Student: What does the starting design look like, and how does it sit?

The target, a Sphingobium DUF1488 domain-containing protein: MVGNLEVRWDTADNMGWDLQIHVNDGQSLLLALIHRTLIEKAAPHVDGDTLAKATAIRDRVEAAIASAYENGRFASVYEAGSAFVMHRGLQITAADF

The antibody Fv: VH: QVQLVQSGAEVKKPGSSVKVSCKASGGIISRLVISWVRQAPGQGLEWMGWILSVKGSTNYAQKFQGRVIITADESSNTAYMELNSLKSEDTAVYYCAKDSKYIYLDDGIIRLLALDIWGQGTMVTVSS VL: DIVLTQTPLSLPVSLGDQASISCRSSQSPVNSNGSSFIHWYLQKPGQSPKLLIYKVSDRASGVPDRFSGSGSGTDFTLKISRVEAEDLGVYFCSQRDEGGRVTFGAGTKLELK

The two are predicted to dock like this:
Amino acid sequence: MVGNLEVRWDTADNMGWDLQIHVNDGQSLLLALIHRTLIEKAAPHVDGDTLAKATAIRDRVEAAIASAYENGRFASVYEAGSAFVMHRGLQITAADF
Amino acid sequence: QVQLVQSGAEVKKPGSSVKVSCKASGGIISRLVISWVRQAPGQGLEWMGWILSVKGSTNYAQKFQGRVIITADESSNTAYMELNSLKSEDTAVYYCAKDSKYIYLDDGIIRLLALDIWGQGTMVTVSS
Amino acid sequence: DIVLTQTPLSLPVSLGDQASISCRSSQSPVNSNGSSFIHWYLQKPGQSPKLLIYKVSDRASGVPDRFSGSGSGTDFTLKISRVEAEDLGVYFCSQRDEGGRVTFGAGTKLELK
């Protein structure tokens, strides 16, 4: 948990070009989206896929999510699989790392 | 559970057009990403394009750009693929398939996974 | 323009054999850490393709654990630990670009000797 944000690592899912993670801000559940290249640049020497790399630098990822939140980097996100869900999204950028 | 049921086989002459339908049940077609994939006799799979009609978003393979039109009609819960200027090499089974999961962002970015539910296929034969 | 090269094109087996099918992507290191995915489909004779493995290694619902996928970079493998009669057919790998366009490999036919 970073600040008043709960980053739900048990929900982390690698979507190929992005890592997605659910984040609870005490009011709603947001979907954080982190382009894989940001993780690769931050963890260049960690073996494994994007999720393994992100997990190895968990504290830095959580700080980046908090930065994006504090800087208002929100978007609307549609997610569909077995159910159709609309989320408040959070787009992490290079500036947040 | 989503199911996709396609229209019946068609025999067409060169130079004509075909429009294949794909009716969804157990889901709302406009909220699915529907791909069209074809397979010529004895050949492999060839992706033609997809539609996410709730967002008015389409993507076509370069090979079919200008010849294929993919649409959907929410009132009939049906997607369509129209292929124009048919040639004998367009003889194939045409499949519709849905994506297992997608993320669509309001800025137009889309993330897609795999094709998990497929229609039964529609044979289109192009001969004189 | 992604090109997927599958080898072999035909794989004769006896029931109970271990089988291994390769898929090589023309995409450069973008795929190196599994974040740009290979998926595998099985098409049995007279049937539509069915999703078998997605995201390199994740089994689709109902797929037995004798199927496993692996790989990184540009090289990916599907393995069947013990081939059963229901496993016969054509295996296709696929990959998407960032815009969501799909490429399929040419297929590998798993058939009895």
């Amino acid at each position: 948990m970073v600040g008043n944000l709960e980053v739900r690592w048990d929900t982390a899912d690698n979507m190929g070009w992005d890592l997605q993670i659910h984040v609870n801000d005490g009011q709603s559940l947001l979907l954080a989206l982190i382009h894989r290249t940001l993780i690769e640049k931050a963890a260049p020497h960690v073996d494994g896929d994007t999720l393994a790399k992100a997990t190895a630098i968990r504290d830095r990822v959580e700080a980046a999510i908090a930065s994006a939140y504090e800087n208002g980097r929100f978007a609307s996100v549609y997610e569909a699989g077995s159910a159709f869900v609309m989320h408040r999204g959070l787009q992490i950028t290079a500036a947040d790392f | 559970q989503v199911q996709l049921v396609q229209s019946g086989a068609e025999v067409k002459k060169p130079g004509s057009s075909v429009k294949v339908s794909c009716k969804a049940s157990g889901g709302i077609i406009s909220r699915l990403v529907i791909s069209w994939v074809r397979q010529a006799p004895g050949q492999g799979l060839e992706w033609m394009g997809w539609i996410l009609s709730v967002k008015g978003s389409t993507n076509y393979a370069q090979k079919f750009q200008g010849r294929v039109i993919i649409t959907a009609d929410e009132s009939s819960n049906t997607a369509y693929m129209e292929l124009n200027s048919l040639k004998s090499e367009d003889t194939a089974v045409y499949y519709c398939a849905k994506d297992s999961k997608y993320i669509y962002l309001d800025d137009g970015i889309i993330r897609l996974l795999a094709l998990d539910i497929w229609g039964q296929g529609t044979m289109v034969t192009v001969s004189s | 323009d992604i090109v997927l090269t599958q080898t072999p094109l035909s794989l004769p087996v006896s029931l109970g054999d271990q089988a291994s099918i390769s898929c090589r992507s023309s995409q450069s290191p973008v795929n190196s850490n599994g974040s740009s995915f290979i998926h595998w489909y099985l098409q049995k004779p007279g049937q539509s393709p069915k999703l078998l493995i997605y995201k390199v290694s994740d089994r689709a619902s109902g797929v037995p654990d004798r199927f496993s996928g692996s790989g990184s970079g540009t090289d990916f493998t599907l393995k069947i630990s013990r081939v059963e009669a229901e496993d016969l057919g054509v295996y296709f790998c696929s990959q998407r670009d960032e815009g969501g366009r799909v490429t399929f490999g040419a297929g590998t036919k798993l058939e009895l000797k």

Tutor: All structures and binding effects here come from computation, not measurement. Numbering is sequential along each chain; H: and L: mark the heavy and light chains, and unprefixed residues are the target's. CDR-H3 pairs backbone to backbone with the strand carrying Ser76, Tyr78 and Ala80. The light chain meets the Asp13–Trp17 loop and helical Arg36 and Glu40.

Student: Take H:L105I, H:D107P and H:L113F. H:Leu105 rests on Leu33, H:Asp107 grazes Gln91, and H:Leu113 lies against Met15. True or false: this candidate loses binding.

Tutor: False; it gains predicted binding and becomes the best design so far. H:Ile105 reaches Val77 and Gln91 as well as Leu33, H:Phe113 keeps Met15, and H:Pro107 has no lasting contact. Fuller hydrophobic packing may help, though the substitutions share the credit.

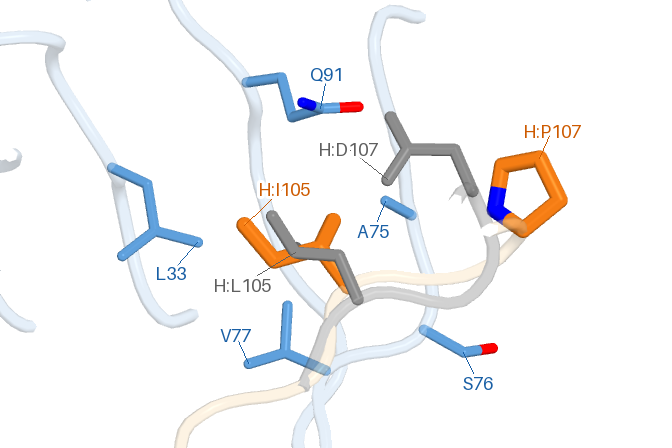
H:L105I and H:D107P near Leu33, Val77 and Gln91, with old side chains gray, new ones orange and target residues blue. The close-ups each come from a single predicted structure, whose polar contacts are dashed; some don't hold up in repeat predictions, and the text doesn't count them.

Student: Now H:I105T, H:D106Q and L:K55Q. H:Ile105 fills that patch, H:Asp106 hydrogen-bonds to Ser76 and Tyr78, and L:Lys55 brushes Asn14. True or false: affinity rises.

Tutor: False; predicted affinity falls sharply. H:Thr105 only skims the patch, and H:Gln106 keeps just the backbone bond to Ser76. L:Gln55 bonds to Asn14's backbone. Threonine is probably too small and polar here.

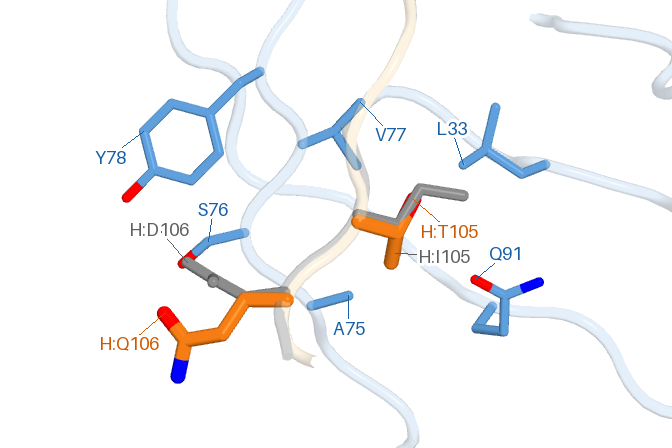
H:I105T and H:D106Q beside Leu33, Ser76, Val77 and Tyr78.

Student: What would you expect from H:S100D, H:Y102N and L:G34A? H:Tyr102 pairs with and rests on Ala80. H:Ser100 grazes Ala80 and Gly81, and L:Gly34 grazes Trp17 and Arg36.

Tutor: Probably weaker binding. H:Asn102 holds Ala80 with an extra hydrogen bond, L:Ala34's backbone bonds to Arg36, and H:Asp100 makes no stable contact. These contacts leave the loss unexplained.

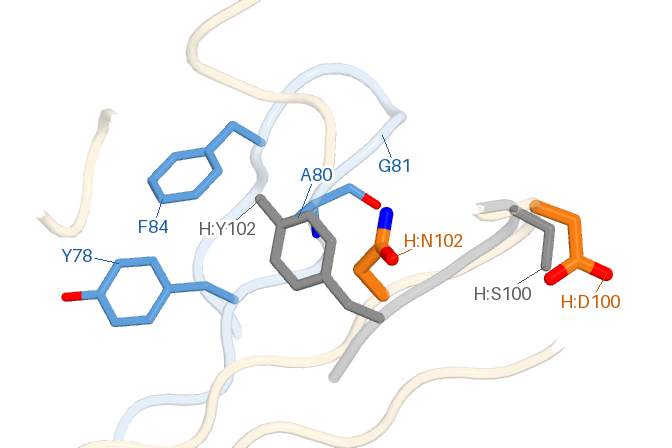
H:Y102N and H:S100D near Ala80 and Gly81.

Student: Consider H:K101N, L:S36R and L:D97S. H:Lys101 touches Met15 and Gly81 and salt-bridges Glu79; L:Ser36 leans on Trp17, which L:Asp97 brushes. True or false: this binds less tightly than the best design so far.

Tutor: True, as modelled. H:Asn101 bonds to the Ala80 and Gly81 backbones but loses Met15 and Glu79. L:Arg36 pairs with Asp49, and L:Ser97 still brushes Trp17. Lysine's reach and charge may be missed.

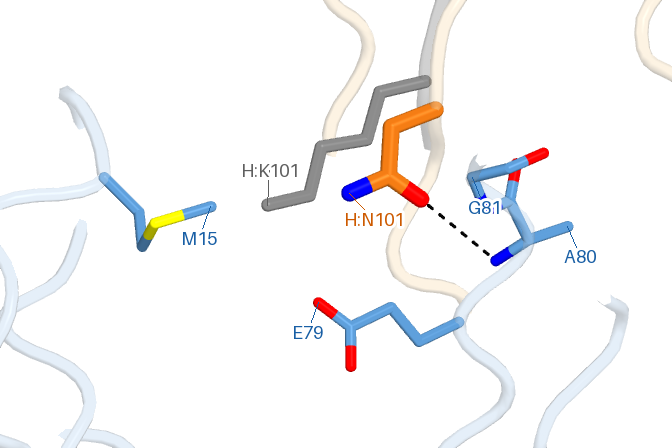
H:K101N among Met15, Glu79, Ala80 and Gly81.

Student: Do H:Y102Q, L:N33L and L:F37R make a weaker binder? H:Tyr102 holds Ala80, L:Asn33 grazes Arg36, and L:Phe37 covers Met15 and Gly16.

Tutor: Yes, far weaker by prediction. No reliable pose emerges, so new contacts are unknown. Removing two aromatic rings from the interface is a plausible cause.

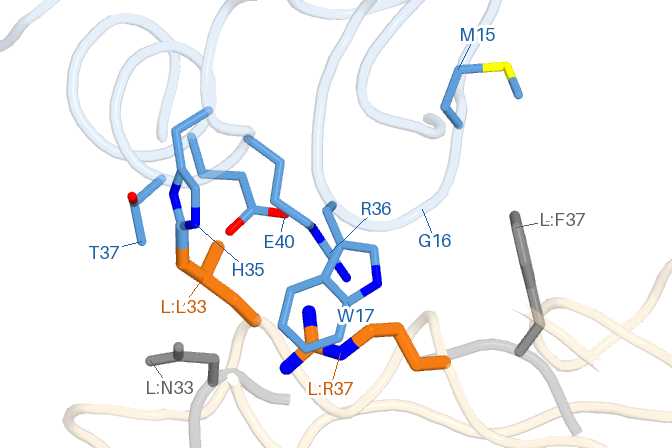
L:N33L and L:F37R with Met15, Gly16 and Arg36.

Student: With H:Y104F, H:R111W and L:G34F, do we at least match the best design so far? H:Tyr104 pairs with and lies against Tyr78, H:Arg111 touches Trp17 and salt-bridges Asp18, and L:Gly34 skims Trp17 and Arg36.

Tutor: No, the prediction falls far short. H:Phe104 preserves the Tyr78 contacts, and L:Phe34 presses on Trp17 and Arg36. H:Trp111 touches Trp17 and hydrogen-bonds to Asp18, but cannot supply the charge pairing, which may be the cost.

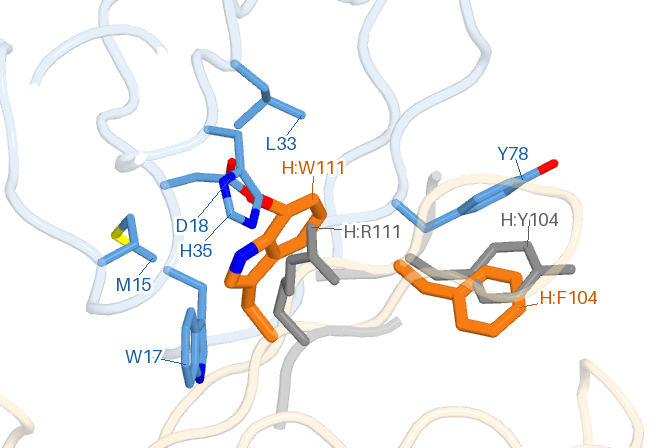
H:R111W and H:Y104F beside Trp17, Asp18 and Tyr78.

Student: Try H:S100F, L:R96W and L:E98M. H:Ser100 grazes Ala80 and Gly81, L:Arg96 grazes Trp17, and L:Glu98 rests on Trp17 and hydrogen-bonds to His35. True or false: some binding is lost.

Tutor: True, in the model. H:Phe100 remains peripheral, while L:Trp96 and L:Met98 lie against Trp17. The His35 bond disappears, suggesting that hydrophobic bulk does not replace it.

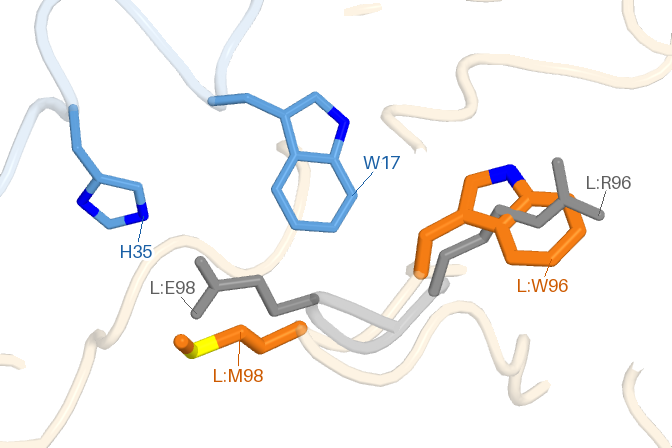
L:E98M and L:R96W near Trp17 and His35.

Student: Next are H:G56D, H:F113L and L:V102A. Only H:Phe113 has a consistent partner, Met15. True or false: affinity improves.

Tutor: False; computed affinity stays about level, and we keep the previous design. H:Leu113 also covers Met15, so a ring seems unnecessary. The other two still lack lasting contacts.

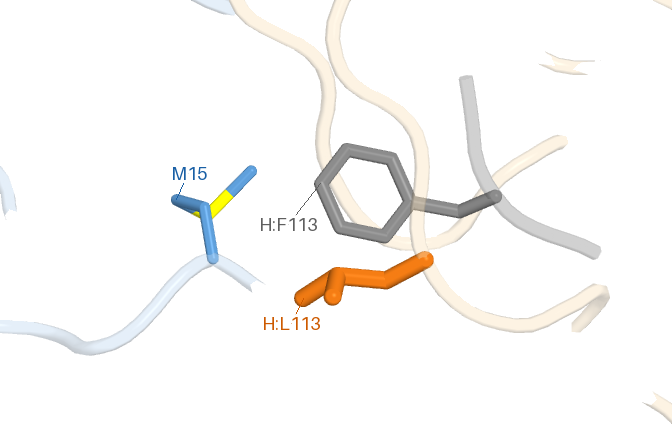
H:F113L next to Met15.

Student: What might H:I103T, H:F113K and L:G34T do? H:Ile103 and H:Phe113 both touch Met15, while L:Gly34 skims Trp17 and Arg36.

Tutor: Probably strengthen binding; this becomes the best design so far. H:Thr103 hydrogen-bonds to Gln20. H:Lys113 keeps Met15 and salt-bridges Asp13, as H:Lys101 now does too. L:Thr34 has no stable partner. Lysine plausibly suits this spot by offering both a hydrocarbon stem and a charged tip, but no substitution's contribution is isolated.

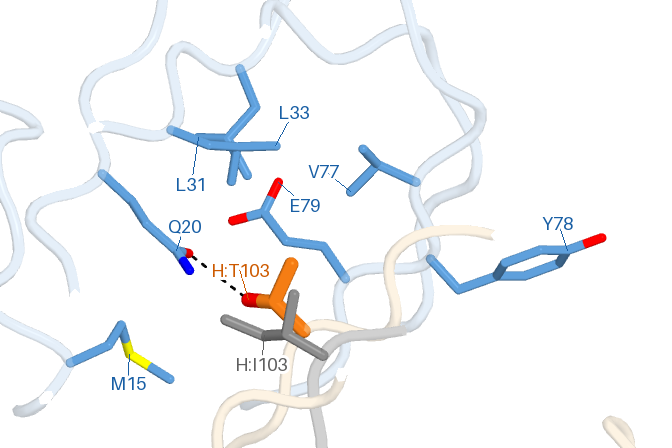
H:I103T near Met15 and Gln20.

Student: Consider H:K101R, L:S35V and L:K55R. Both lysines salt-bridge Asp13, H:Lys101 also touches Met15 and Gly81, and L:Ser35 brushes Arg36. True or false: this binds less tightly.

Tutor: True, much less tightly by prediction, and the pose changes. H:Arg101 engages Glu79 and Ala80, L:Arg55 bonds to His35, and L:Val35 loses contact. Both positions abandon Asp13, so preserving charge apparently need not preserve geometry.

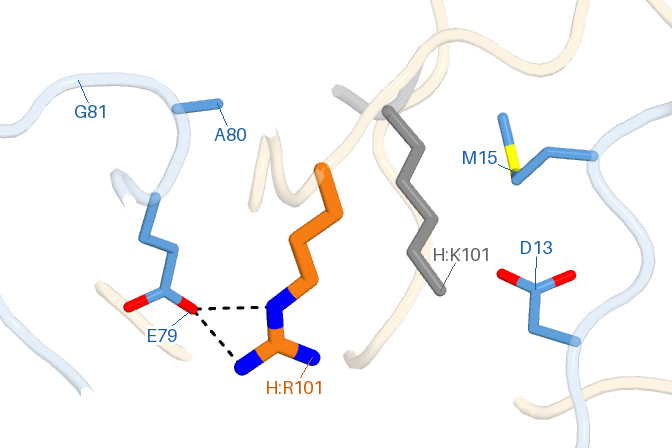
H:K101R with Asp13, Met15, Glu79 and Ala80.

Student: Do H:R31Y, H:K55Y and H:K113N weaken the binder? H:Arg31 rests on Phe84, H:Lys55 touches and hydrogen-bonds to Tyr78, and H:Lys113 holds Asp13 and Met15.

Tutor: Yes, the predicted loss is large. The tyrosines keep the packing, but H:Lys55's hydrogen bond goes, as does L:Glu98's to His35. H:Asn113 holds neither partner, probably being too short and polar.

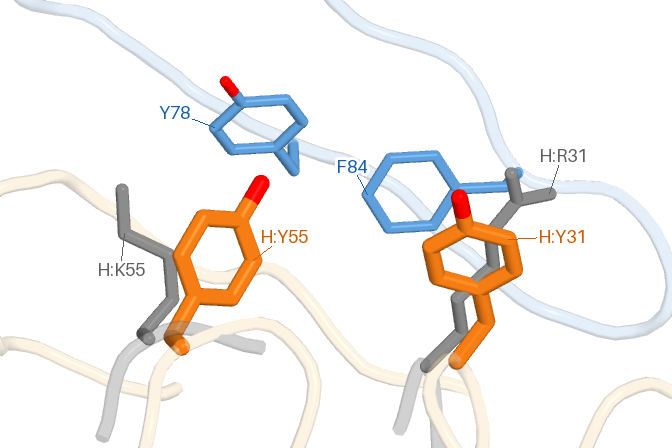
H:R31Y and H:K55Y beside Phe84 and Tyr78.

Student: Would H:G56D, H:K113L and L:D58N at least equal the best design so far? Only H:Lys113 consistently touches the target, at Asp13 and Met15.

Tutor: Yes, they roughly match it in the model, without replacing it. H:Leu113 keeps Met15 without the salt bridge, and the others stay unengaged. Covering Met15 therefore seems more important here than charge.

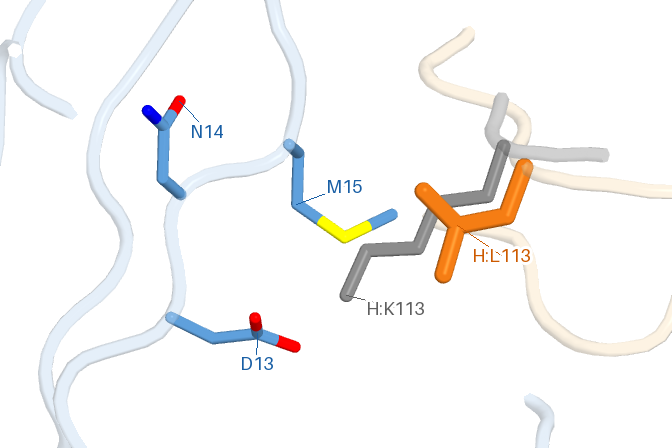
H:K113L near Asp13 and Met15.

Student: Take H:T103I, H:Y104E and L:T34V. H:Thr103 bonds to Gln20, H:Tyr104 lies along Tyr78, and L:Thr34 has no regular partner. True or false: binding suffers.

Tutor: True, predicted binding drops steeply. H:Ile103 packs against Gln20, Leu31 and Glu79, and L:Val34's backbone bonds to Trp17 and Arg36. H:Glu104 keeps only the backbone pairing, and H:Lys55 loses its bond to Tyr78. The looser grip on Tyr78 is a likely cause.

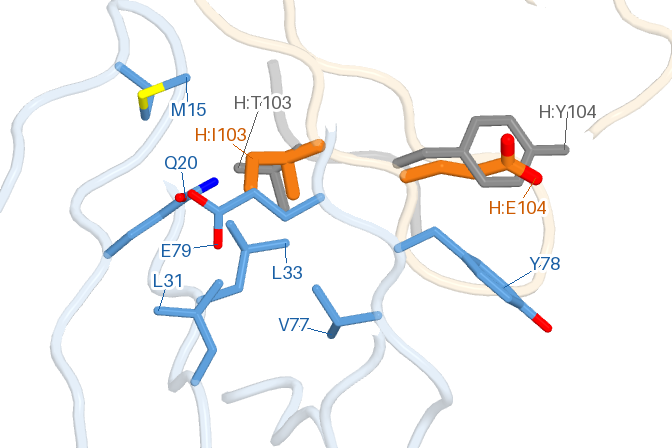
H:T103I and H:Y104E with Gln20, Leu31, Tyr78 and Glu79.

Student: Now H:T103V, L:S36M and L:F37Y. H:Thr103 bonds to Gln20, L:Ser36 brushes Arg36, and L:Phe37 covers Asn14 through Gly16. True or false: affinity increases.

Tutor: False; predicted affinity is about level, so nothing carries forward. H:Val103 trades the hydrogen bond for packing against Leu31 and Glu79, still touching Gln20. L:Met36 reaches Trp17 and Arg36, while L:Tyr37 loses Met15. Gains and losses may cancel.

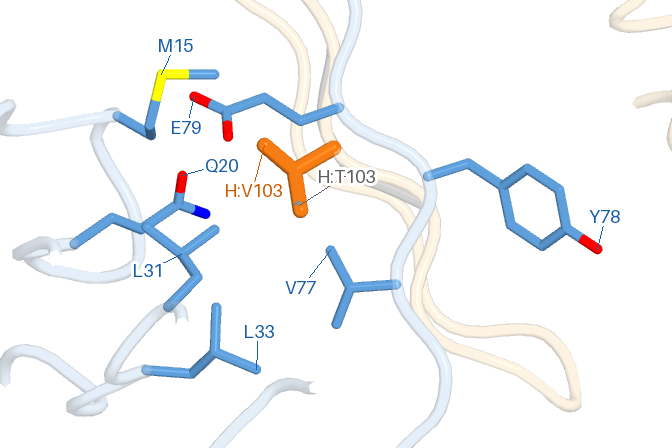
H:T103V among Gln20, Leu31 and Glu79.

Student: What do you expect of H:Y104I, L:V30Y and L:S35Y? H:Tyr104 lies along Tyr78, L:Val30 grazes Glu40, and L:Ser35 grazes Arg36.

Tutor: Probably much weaker binding. L:Tyr35 reaches Trp17, Arg36 and Thr37, L:Tyr30 finds no steady partner, and L:Glu98 loses its His35 bond. H:Ile104 retains only the backbone pairing. Lost Tyr78 packing may contribute, though the phenylalanine candidate kept it and also fared poorly.

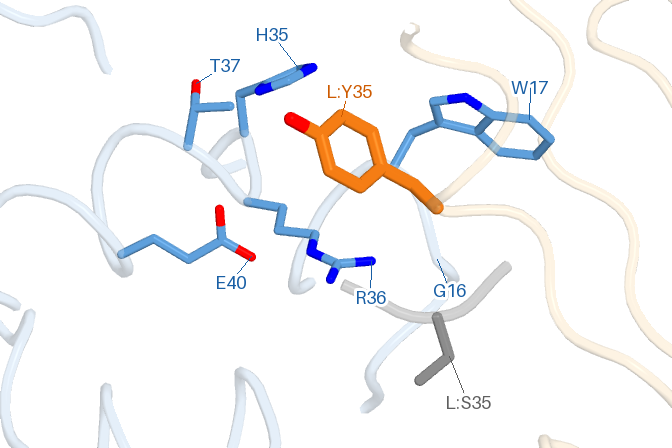
L:S35Y near Trp17, Arg36 and Thr37, with the old binder overlaid on the new pose.

Student: Consider H:I105V, H:R111F and L:K55R. H:Ile105 touches Leu33 and Val77, H:Arg111 spans Met15, Trp17 and Asp18 with a salt bridge to the last, and L:Lys55 pairs with Asp13. True or false: this binds less tightly.

Tutor: True, by prediction. H:Val105 and L:Arg55 keep their partners. H:Phe111 preserves the packing but loses the salt bridge, again suggesting that Asp18 wants a positive neighbour.

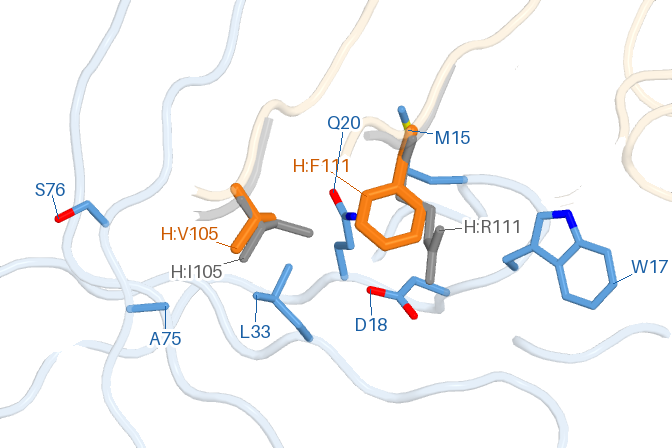
H:R111F and H:I105V near Trp17, Asp18 and Leu33.

Student: Which design is best overall?

Tutor: The one carrying H:I103T, H:L105I, H:D107P, H:L113K and L:G34T. Its predicted binding is far better than the start's, with a confidently modelled interface.

Its sequence: VH: QVQLVQSGAEVKKPGSSVKVSCKASGGIISRLVISWVRQAPGQGLEWMGWILSVKGSTNYAQKFQGRVIITADESSNTAYMELNSLKSEDTAVYYCAKDSKYTYIDPGIIRLKALDIWGQGTMVTVSS VL: DIVLTQTPLSLPVSLGDQASISCRSSQSPVNSNTSSFIHWYLQKPGQSPKLLIYKVSDRASGVPDRFSGSGSGTDFTLKISRVEAEDLGVYFCSQRDEGGRVTFGAGTKLELK

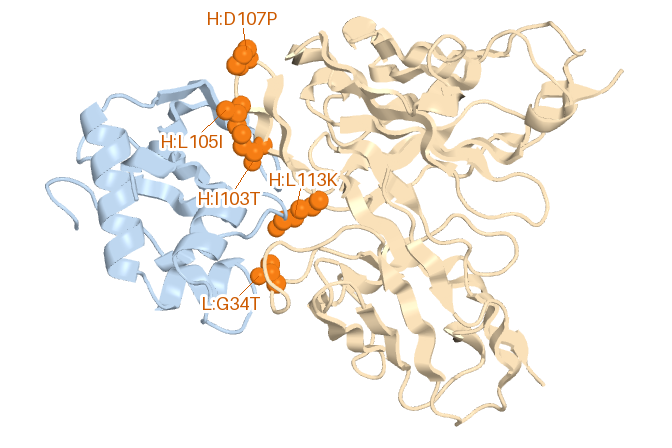
The final complex, target pale blue and binder pale orange, with side chains that differ from the start as orange spheres.

Student: What does this target want from a binder?

Tutor: The predictions favor CDR-H3 pairing with the Ser76–Ala80 strand through H:Tyr102, H:Tyr104 and H:Asp106, with hydrophobic H:Ile105 over Leu33 and Val77. H:103 accepts threonine or valine, and H:113 needs enough hydrocarbon to cover Met15, as lysine, leucine or phenylalanine provides.

They also favor positive partners for the acidic residues: H:Arg111 for Asp18, and H:Lys101 and L:Lys55 for Asp13. Keep an aromatic at L:37 against the loop, H:Lys55 on Tyr78, and L:Glu98 at His35.

Avoid short polar residues at H:105 or H:113, aromatics at H:111, and replacing H:Lys101 or either strand-pairing tyrosine. Since substitutions always come in groups, each preference remains an inference.